# Fitting a nanobody to a helical face of a Psychrobacter DUF3969 protein

This site on the DUF3969 domain-containing protein from Psychrobacter poses a problem of mixed chemistry. Its helices display glutamates, lysines and glutamines among proline, leucine and isoleucine, so a binder must cover nonpolar surface without stranding polar groups away from water or a partner. All effects on binding described here, like the structures, come from computational prediction rather than experiment.

Target sequence: MNSNDMIVSTFLIGIIRLLRLGEISIDQAHFLIFCPGALSRIEENNDLKGLAPIITQALELEDILSILGIEKYQQELTQLEQILVKRLTFDGHEFL

Starting nanobody (VHH): EVQLVESGGGLVQAGGSLRLSCVASGIDISSNNMAWYRQPPGNERDWVATIYRSRITYADSVKGRFTVSRDNAKNTLYLQMNSLEPEDTATYYCWDAWNDIWGQGTLVTVSS

Predicted complex (target, then binder):
Amino acid sequence: MNSNDMIVSTFLIGIIRLLRLGEISIDQAHFLIFCPGALSRIEENNDLKGLAPIITQALELEDILSILGIEKYQQELTQLEQILVKRLTFDGHEFL
Amino acid sequence: EVQLVESGGGLVQAGGSLRLSCVASGIDISSNNMAWYRQPPGNERDWVATIYRSRITYADSVKGRFTVSRDNAKNTLYLQMNSLEPEDTATYYCWDAWNDIWGQGTLVTVSS
């Protein structure tokens, strides 16, 4: 994993944590990063396109919250955070 | 036991078509965030396509040539590959992002 992937993955963990805590709204997260334009830029970037499935899932979070409810929404957020943390922890041990 | 098993790879001439399958057992993938990746010989794994709910996205290099679908009754993810080119030669993997599980891969070789 390259440094750009690491930086964006860390940023995404921060956004997901703030969402789980209720400190930002899903609308704010969509404005920042969970939008079709950001997904397109990630898909086109050789360093970042491996994150495409994660962003694809995050784009559905507003619908999940409004249609399926808070419990499913929090479950999705937890799963997304776990995948992102695993990416960083697995590669990060090489630095230490 | 939870596993994903890819199949359908093989040798094909440029311009040809193949359909890859990823059969899941031990889990239900019908609602899961699923993706196809490929690893060209001597290169890193590279994202190909994602399907989650009604949203399907593709890497630029395969748009218009590859199609992802799933058959929930068979608990199977598909990758239809048309107009194959030599640069599509790779081992193709399916990934269940929800459970963080990878298949073993299936080799696709495209000859000119």
């Amino acid at each position: 994993m390259n440094s750009n992937d690491m930086i964006v993955s860390t940023f995404l963990i921060g956004i997901i944590r703030l969402l789980r805590l209720g400190e930002i709204s899903i609308d704010q997260a969509h404005f920042l990063i969970f939008c079709p334009g950001a997904l397109s830029r990630i898909e086109e970037n050789n360093d970042l396109k491996g994150l495409a499935p994660i962003i694809t899932q995050a784009l559905e979070l507003e619908d999940i919250l409004s249609i399926l409810g808070i419990e499913k929404y929090q479950q999705e957020l937890t799963q997304l955070e776990q995948i992102l943390v695993k990416r960083l922890t697995f590669d990060g041990h090489e630095f230490l | 036991e939870v596993q994903l098993v890819e199949s359908g790879g093989g040798l094909v001439q440029a311009g040809g078509s193949l359909r890859l399958s990823c059969v899941a057992s031990g889990i239900d993938i019908s609602s899961n965030n699923m993706a196809w990746y490929r690893q060209p010989p001597g290169n890193e794994r590279d994202w190909v396509a994602t399907i989650y709910r009604s949203r399907i996205t593709y890497a630029d290099s395969v748009k218009g040539r590859f199609t992802v679908s799933r058959d929930n009754a068979k608990n199977t993810l598909y990758l239809q590959m048309n107009s194959l080119e030599p640069e599509d030669t790779a081992t193709y993997y399916c990934w269940d992002a929800w459970n963080d599980i990878w298949g073993q891969g299936t080799l696709v070789t495209v000859s000119s």

Numbering is sequential along each chain, not by an antibody scheme. Residues belong to the nanobody unless marked as the target's.

## Round 1

Leucine goes in place of Thr50, a CDR2 residue resting against target Pro53 and Thr56. Binding-wise, the variant is predicted to be severely impaired relative to the starting design. No reliable pose emerges, perhaps because leucine needs more room than this spot offers.

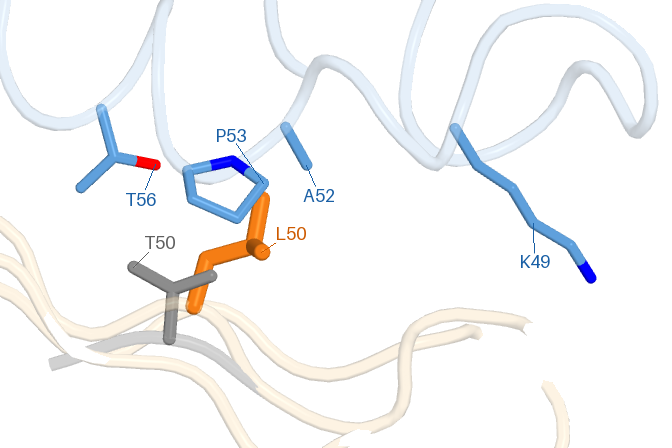
Leucine (orange) in place of Thr50 (gray), overlaid on the earlier pose beside target Pro53 and Thr56 (blue). In every panel, a dashed line is a polar contact in that particular model; the discussion ignores those that don't recur across predictions.

## Round 2

This round puts aspartate in place of Asn33 and alanine in place of Tyr52. Asn33, in CDR1, hydrogen-bonds to the target's Pro53 backbone and Gln57; Tyr52, in CDR2, lies against target Thr56, Gln57 and Glu60 and hydrogen-bonds to target Glu76. The bottom line on the pair is much poorer predicted binding. The complex cannot be modelled with confidence, and neither substitution can be singled out.

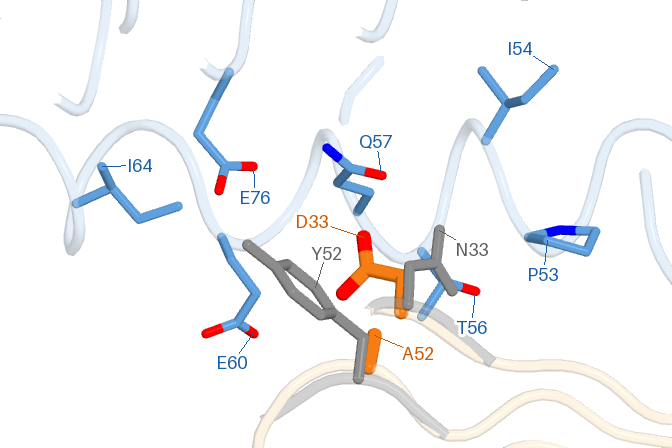
Aspartate in place of Asn33 and alanine in place of Tyr52, overlaid on the earlier pose near target Pro53, Gln57 and Glu76.

## Round 3

Serine goes in place of Thr57, which hydrogen-bonds from CDR2 to target Glu43. Once this substitution is made, the modelled interaction is strengthened, and the variant becomes the current lead. Ser57 bonds to target Thr56 instead, Arg55 gains packing against target Glu60, and Ala35 loses contact with target Pro53. Removing a methyl group may let the hydroxyl reorient.

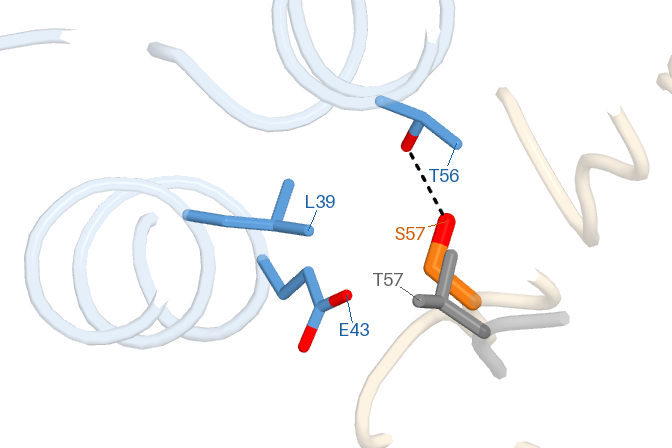
Serine in place of Thr57, with target Leu39, Glu43 and Thr56.

## Round 4

Next is isoleucine in place of Tyr52, which now covers target Gln57 and Glu60 while bonding to target Glu76. Judged against the current lead, it confers greatly diminished predicted binding. The pose is uncertain; isoleucine probably cannot replace either the flat ring or its hydroxyl.

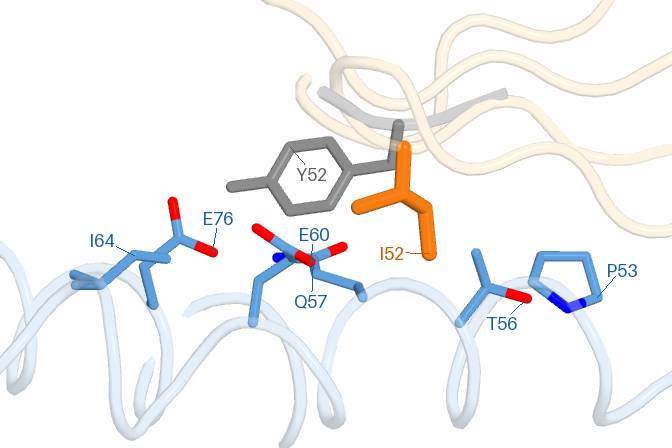
Isoleucine in place of Tyr52, overlaid on the earlier pose near target Gln57, Glu60 and Glu76.

## Round 5

Isoleucine goes in place of Asn33, the hydrogen-bond partner of the target's Pro53 backbone and Gln57. In computed binding, this variant is badly impaired. No dependable pose results, plausibly because a hydrocarbon side chain leaves those polar groups unsatisfied.

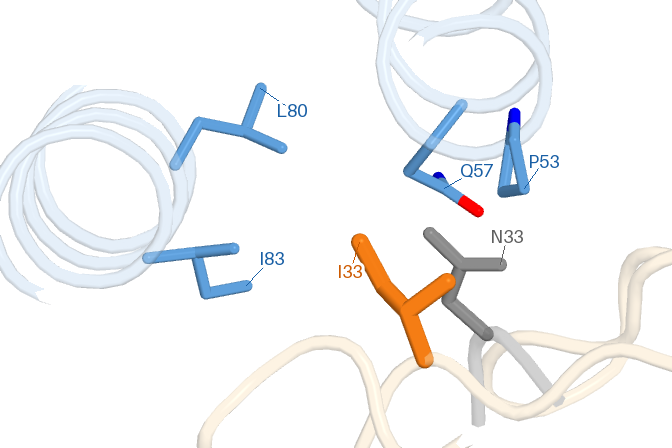
Isoleucine in place of Asn33, with target Pro53, Gln57 and Ile83.

## Round 6

Threonine goes in place of Ile56, a CDR2 residue with no persistent target contact. The net result is improved predicted binding, and the substitution joins Ser57 in the current lead. The new threonine also makes no lasting contact, and Arg55 loses its packing against target Glu60 while keeping the salt bridge. The contacts do not explain the gain.

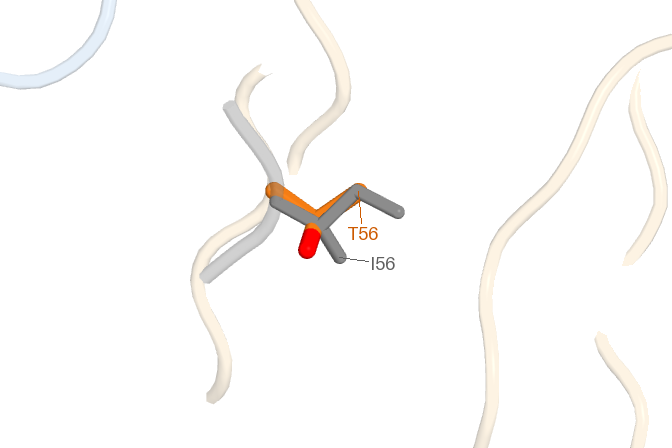
Threonine in place of Ile56, with no target residue near enough to draw.

## Round 7

This round tries phenylalanine in place of Tyr58, a CDR2 residue that only grazes target Glu43. With this change, the modelled interaction is essentially preserved, and the current lead stays. Phenylalanine is just as peripheral, suggesting that the hydroxyl contributes little.

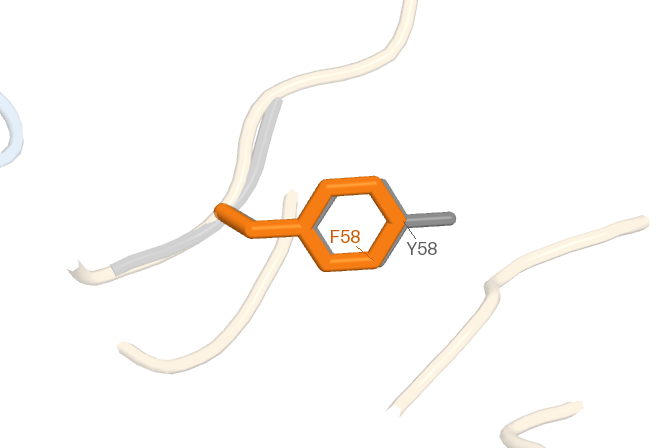
Phenylalanine in place of Tyr58, with no target residue within drawing range.

## Round 8

Aspartate in place of Asn33 comes with threonine in place of Arg55. Asn33 bonds to target Pro53 and Gln57, while Arg55 lies along target Thr56 and Leu59 and forms a salt bridge with target Glu60. Against the current lead, the pair confers sharply diminished predicted binding. No trustworthy pose appears. Losing a hydrogen-bond donor or a positive charge could each hurt on this acidic face.

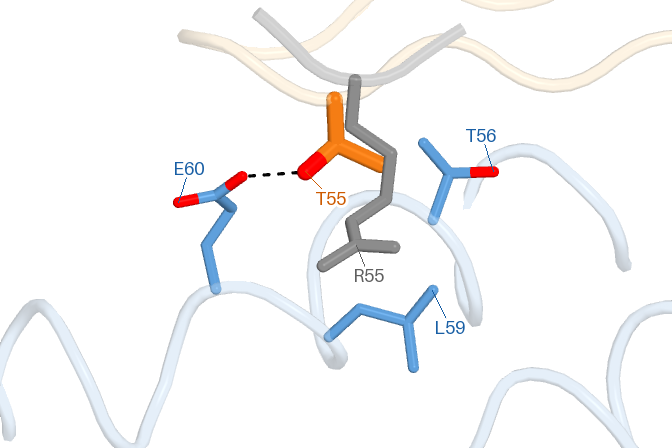
Threonine in place of Arg55, with target Thr56, Leu59 and Glu60.

## Round 9

Serine goes in place of Ala59, which brushes target Glu43 and Lys49 from CDR2. Binding-wise, the variant is predicted to be about unchanged, and it is not kept. Ser59 hydrogen-bonds to target Lys49, but at the rim such a bond may merely replace one to water.

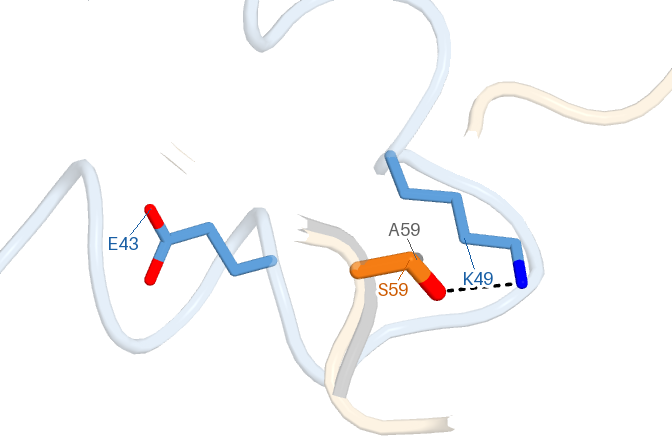
Serine in place of Ala59, with target Glu43 and Lys49.

## Round 10

Methionine goes in place of Arg53, and histidine in place of Tyr58. Arg53, in CDR2, contacts target Ile64 and both touches and salt-bridges target Glu60; Tyr58 skims target Glu43. The bottom line is predicted binding largely unaffected, so the current lead stands.

Met53 keeps the packing without the salt bridge, and His58 remains marginal. Ser57 switches its bond from target Thr56 to target Glu43, and Trp98 loses its backbone bond to target Gln79. Packing may matter more than charge at position 53, though the paired change leaves this uncertain.

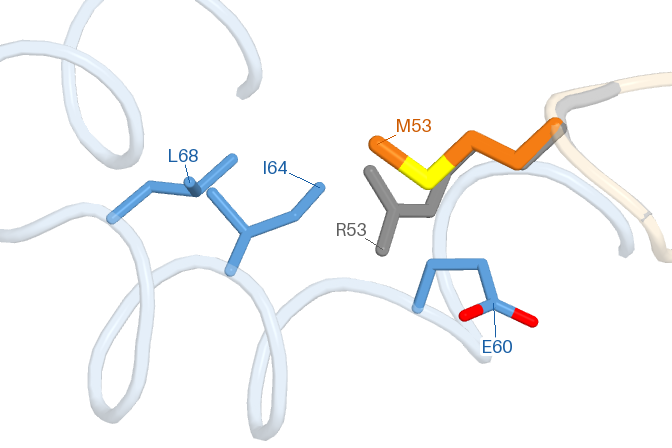
Methionine in place of Arg53, with target Glu60, Ile64 and Leu68.

## Round 11

Arginine goes in place of Ala59, which scarcely reaches target Glu43 and Lys49. Once it is introduced, the computed interaction stays much as in the current lead, which is retained. Arg59 lies against target Lys49, where added packing may offset repulsion between like charges.

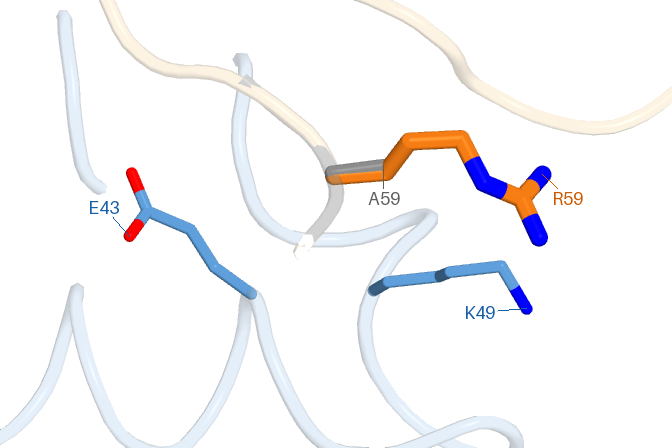
Arginine in place of Ala59, with target Glu43 and Lys49.

## Round 12

This round puts arginine in place of Tyr52, the ring that meets target Gln57 and Glu60 and bonds to target Glu76. Compared with the current lead, it confers far weaker predicted binding. The pose is unresolved, suggesting that a complementary charge cannot stand in for tyrosine's shape and hydroxyl.

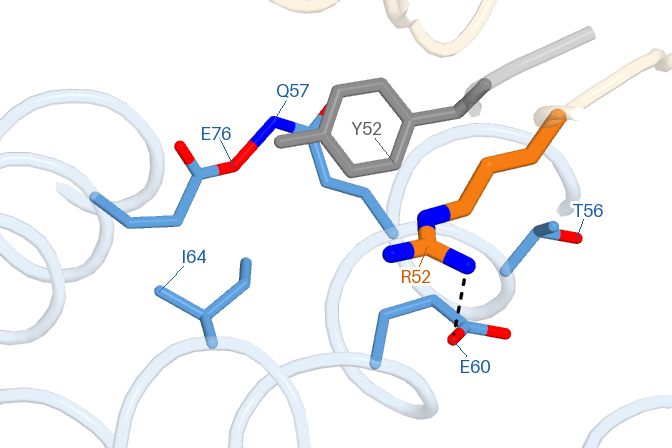
Arginine in place of Tyr52, with target Gln57, Glu60 and Glu76.

## Round 13

Asparagine goes in place of Thr50, which sits against target Pro53 and Thr56. In modelled binding, the variant is impaired, and it is dropped. Asn50 keeps that packing and adds a hydrogen bond to target Thr56, but Trp95 in CDR3 loses contact with target Pro53. The slightly larger amide may disturb the neighbouring fit.

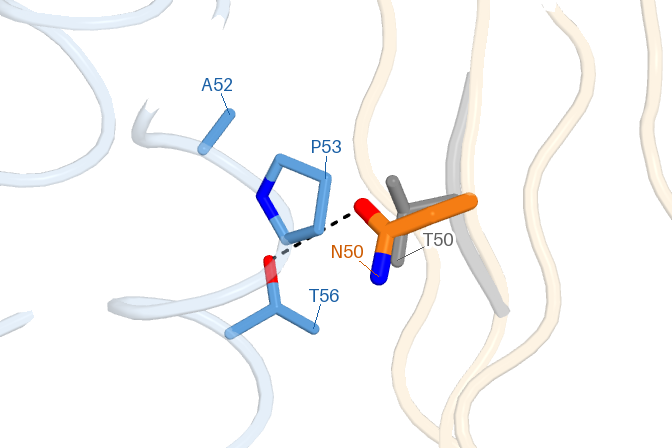
Asparagine in place of Thr50, with target Ala52, Pro53 and Thr56.

## Round 14

Lysine goes in place of Thr50, at the same contact with target Pro53 and Thr56. The upshot is much poorer predicted binding. No credible pose is found, consistent with a space too tight for a long, charged side chain.

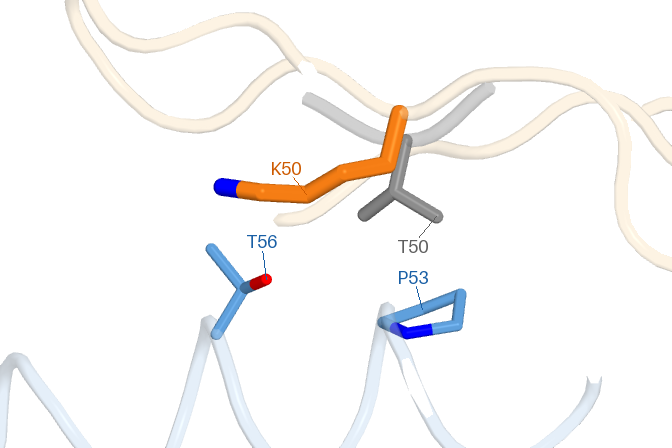
Lysine in place of Thr50, with target Pro53 and Thr56.

## Round 15

Arginine goes in place of Tyr58, and asparagine in place of Trp98. Tyr58 hardly meets target Glu43, whereas Trp98, in CDR3, leans on target Glu76 and Gln79 and bonds to the latter through its backbone. Once both are made, the predicted interaction is strengthened, and both enter the current lead.

Asn98 touches and hydrogen-bonds to target Gln79, while Arg58 stays peripheral. Ala97 gains contact with target Ile83, and Asp100 loses its salt bridge to target Lys86. A smaller residue may let CDR3 settle closer, or arginine may suit the acidic surroundings; neither substitution is tested alone.

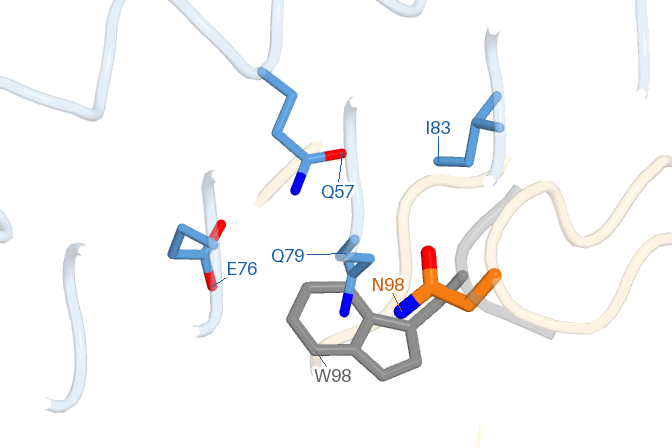
Asparagine in place of Trp98, with target Glu76, Gln79 and Ile83.

## Round 16

This round combines aspartate in place of Ala97, which touches target Ile83, with methionine in place of Asn98, which bonds to target Gln79. Judged against the current lead, the pair confers greatly diminished computed binding. The nanobody cannot be placed reliably. A charge against isoleucine, loss of the amide, or both could be responsible.

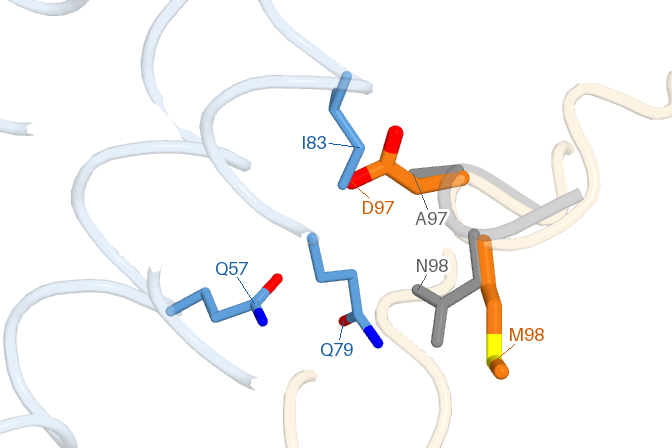
Aspartate in place of Ala97 and methionine in place of Asn98, overlaid on the earlier pose near target Gln79 and Ile83.

## Round 17

Leucine goes in place of Thr50, beside target Pro53 and Thr56, and threonine in place of Asn98, the partner of target Gln79. Binding-wise, the variant is predicted to be severely impaired. It yields no convincing pose. Leucine alone does similar damage in round 1, so the effect of Thr98 is unknown.

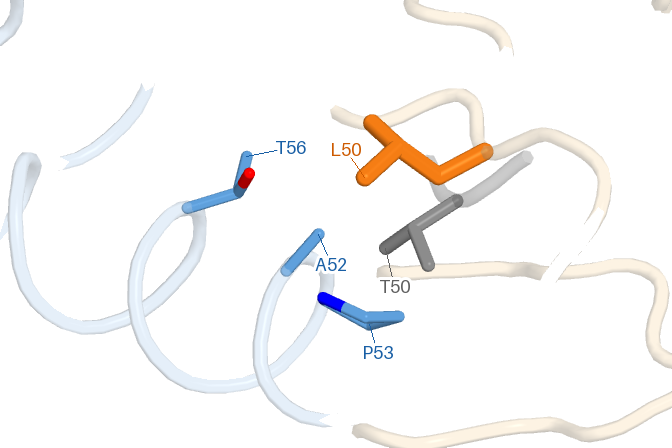
Leucine in place of Thr50, with target Ala52, Pro53 and Thr56.

## Round 18

Tyrosine in place of Thr50 accompanies lysine in place of Tyr52. Thr50 contacts target Pro53 and Thr56, and Tyr52 engages target Gln57, Glu60 and Glu76. The bottom line is far poorer predicted binding, and the current lead stands. The pose is again unreliable; crowding at position 50 and loss of the ring at 52 may both contribute.

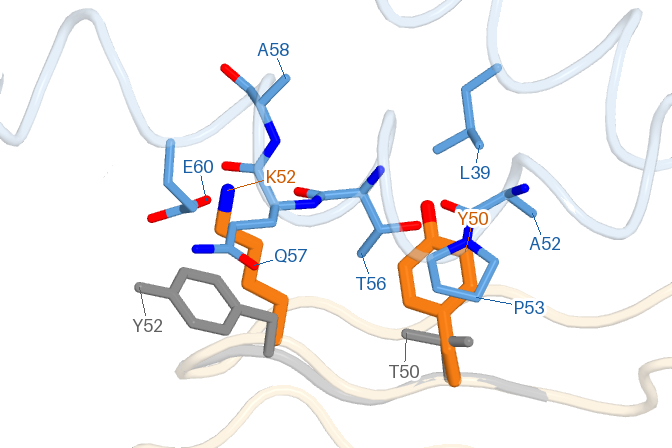
Tyrosine in place of Thr50 and lysine in place of Tyr52, overlaid on the earlier pose near target Pro53, Thr56, Gln57 and Glu60.

## What this target wants

The best design comes from round 15 and is predicted to bind far better than the start, with a confidently modelled interface. It carries threonine in place of Ile56, serine in place of Thr57, arginine in place of Tyr58 and asparagine in place of Trp98.

Final nanobody: EVQLVESGGGLVQAGGSLRLSCVASGIDISSNNMAWYRQPPGNERDWVATIYRSRTSRADSVKGRFTVSRDNAKNTLYLQMNSLEPEDTATYYCWDANNDIWGQGTLVTVSS

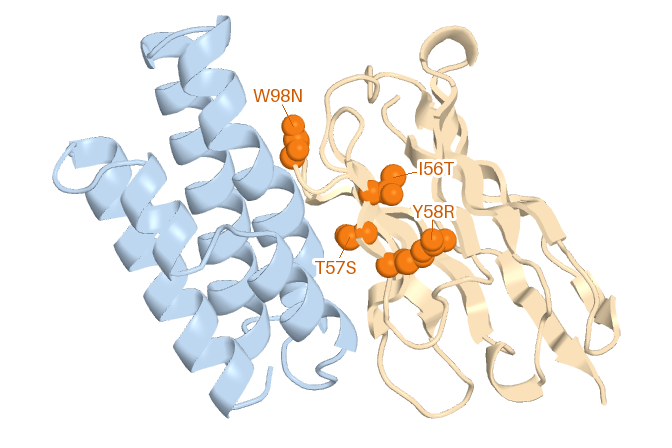
The final complex, with the target pale blue, the nanobody pale orange and the substituted side chains as orange spheres.

The predictions favor a closely fitted centre: an amide at position 33 for the target's Pro53 backbone and Gln57, a compact threonine at 50 against target Pro53 and Thr56, and tyrosine at 52 reaching target Glu76. Trp47 and Trp95 also cover target Pro53, while Asp46, Arg55 and Lys63 pair with target Lys49, Glu60 and Glu43 respectively, although none of these is varied alone.

Around that centre, the predictions favor serine at nanobody position 57, threonine at 56 for unexplained reasons, and Arg58 together with Asn98, with Ala97 against target Ile83. Position 53 appears to accept a long side chain with or without charge, and 58 and 59 tolerate variety. The models disfavor enlarging Thr50, replacing Tyr52 or Asn33, and combining aspartate at 97 with methionine at 98. An extra hydrogen bond or a complementary charge does not by itself improve predicted binding here.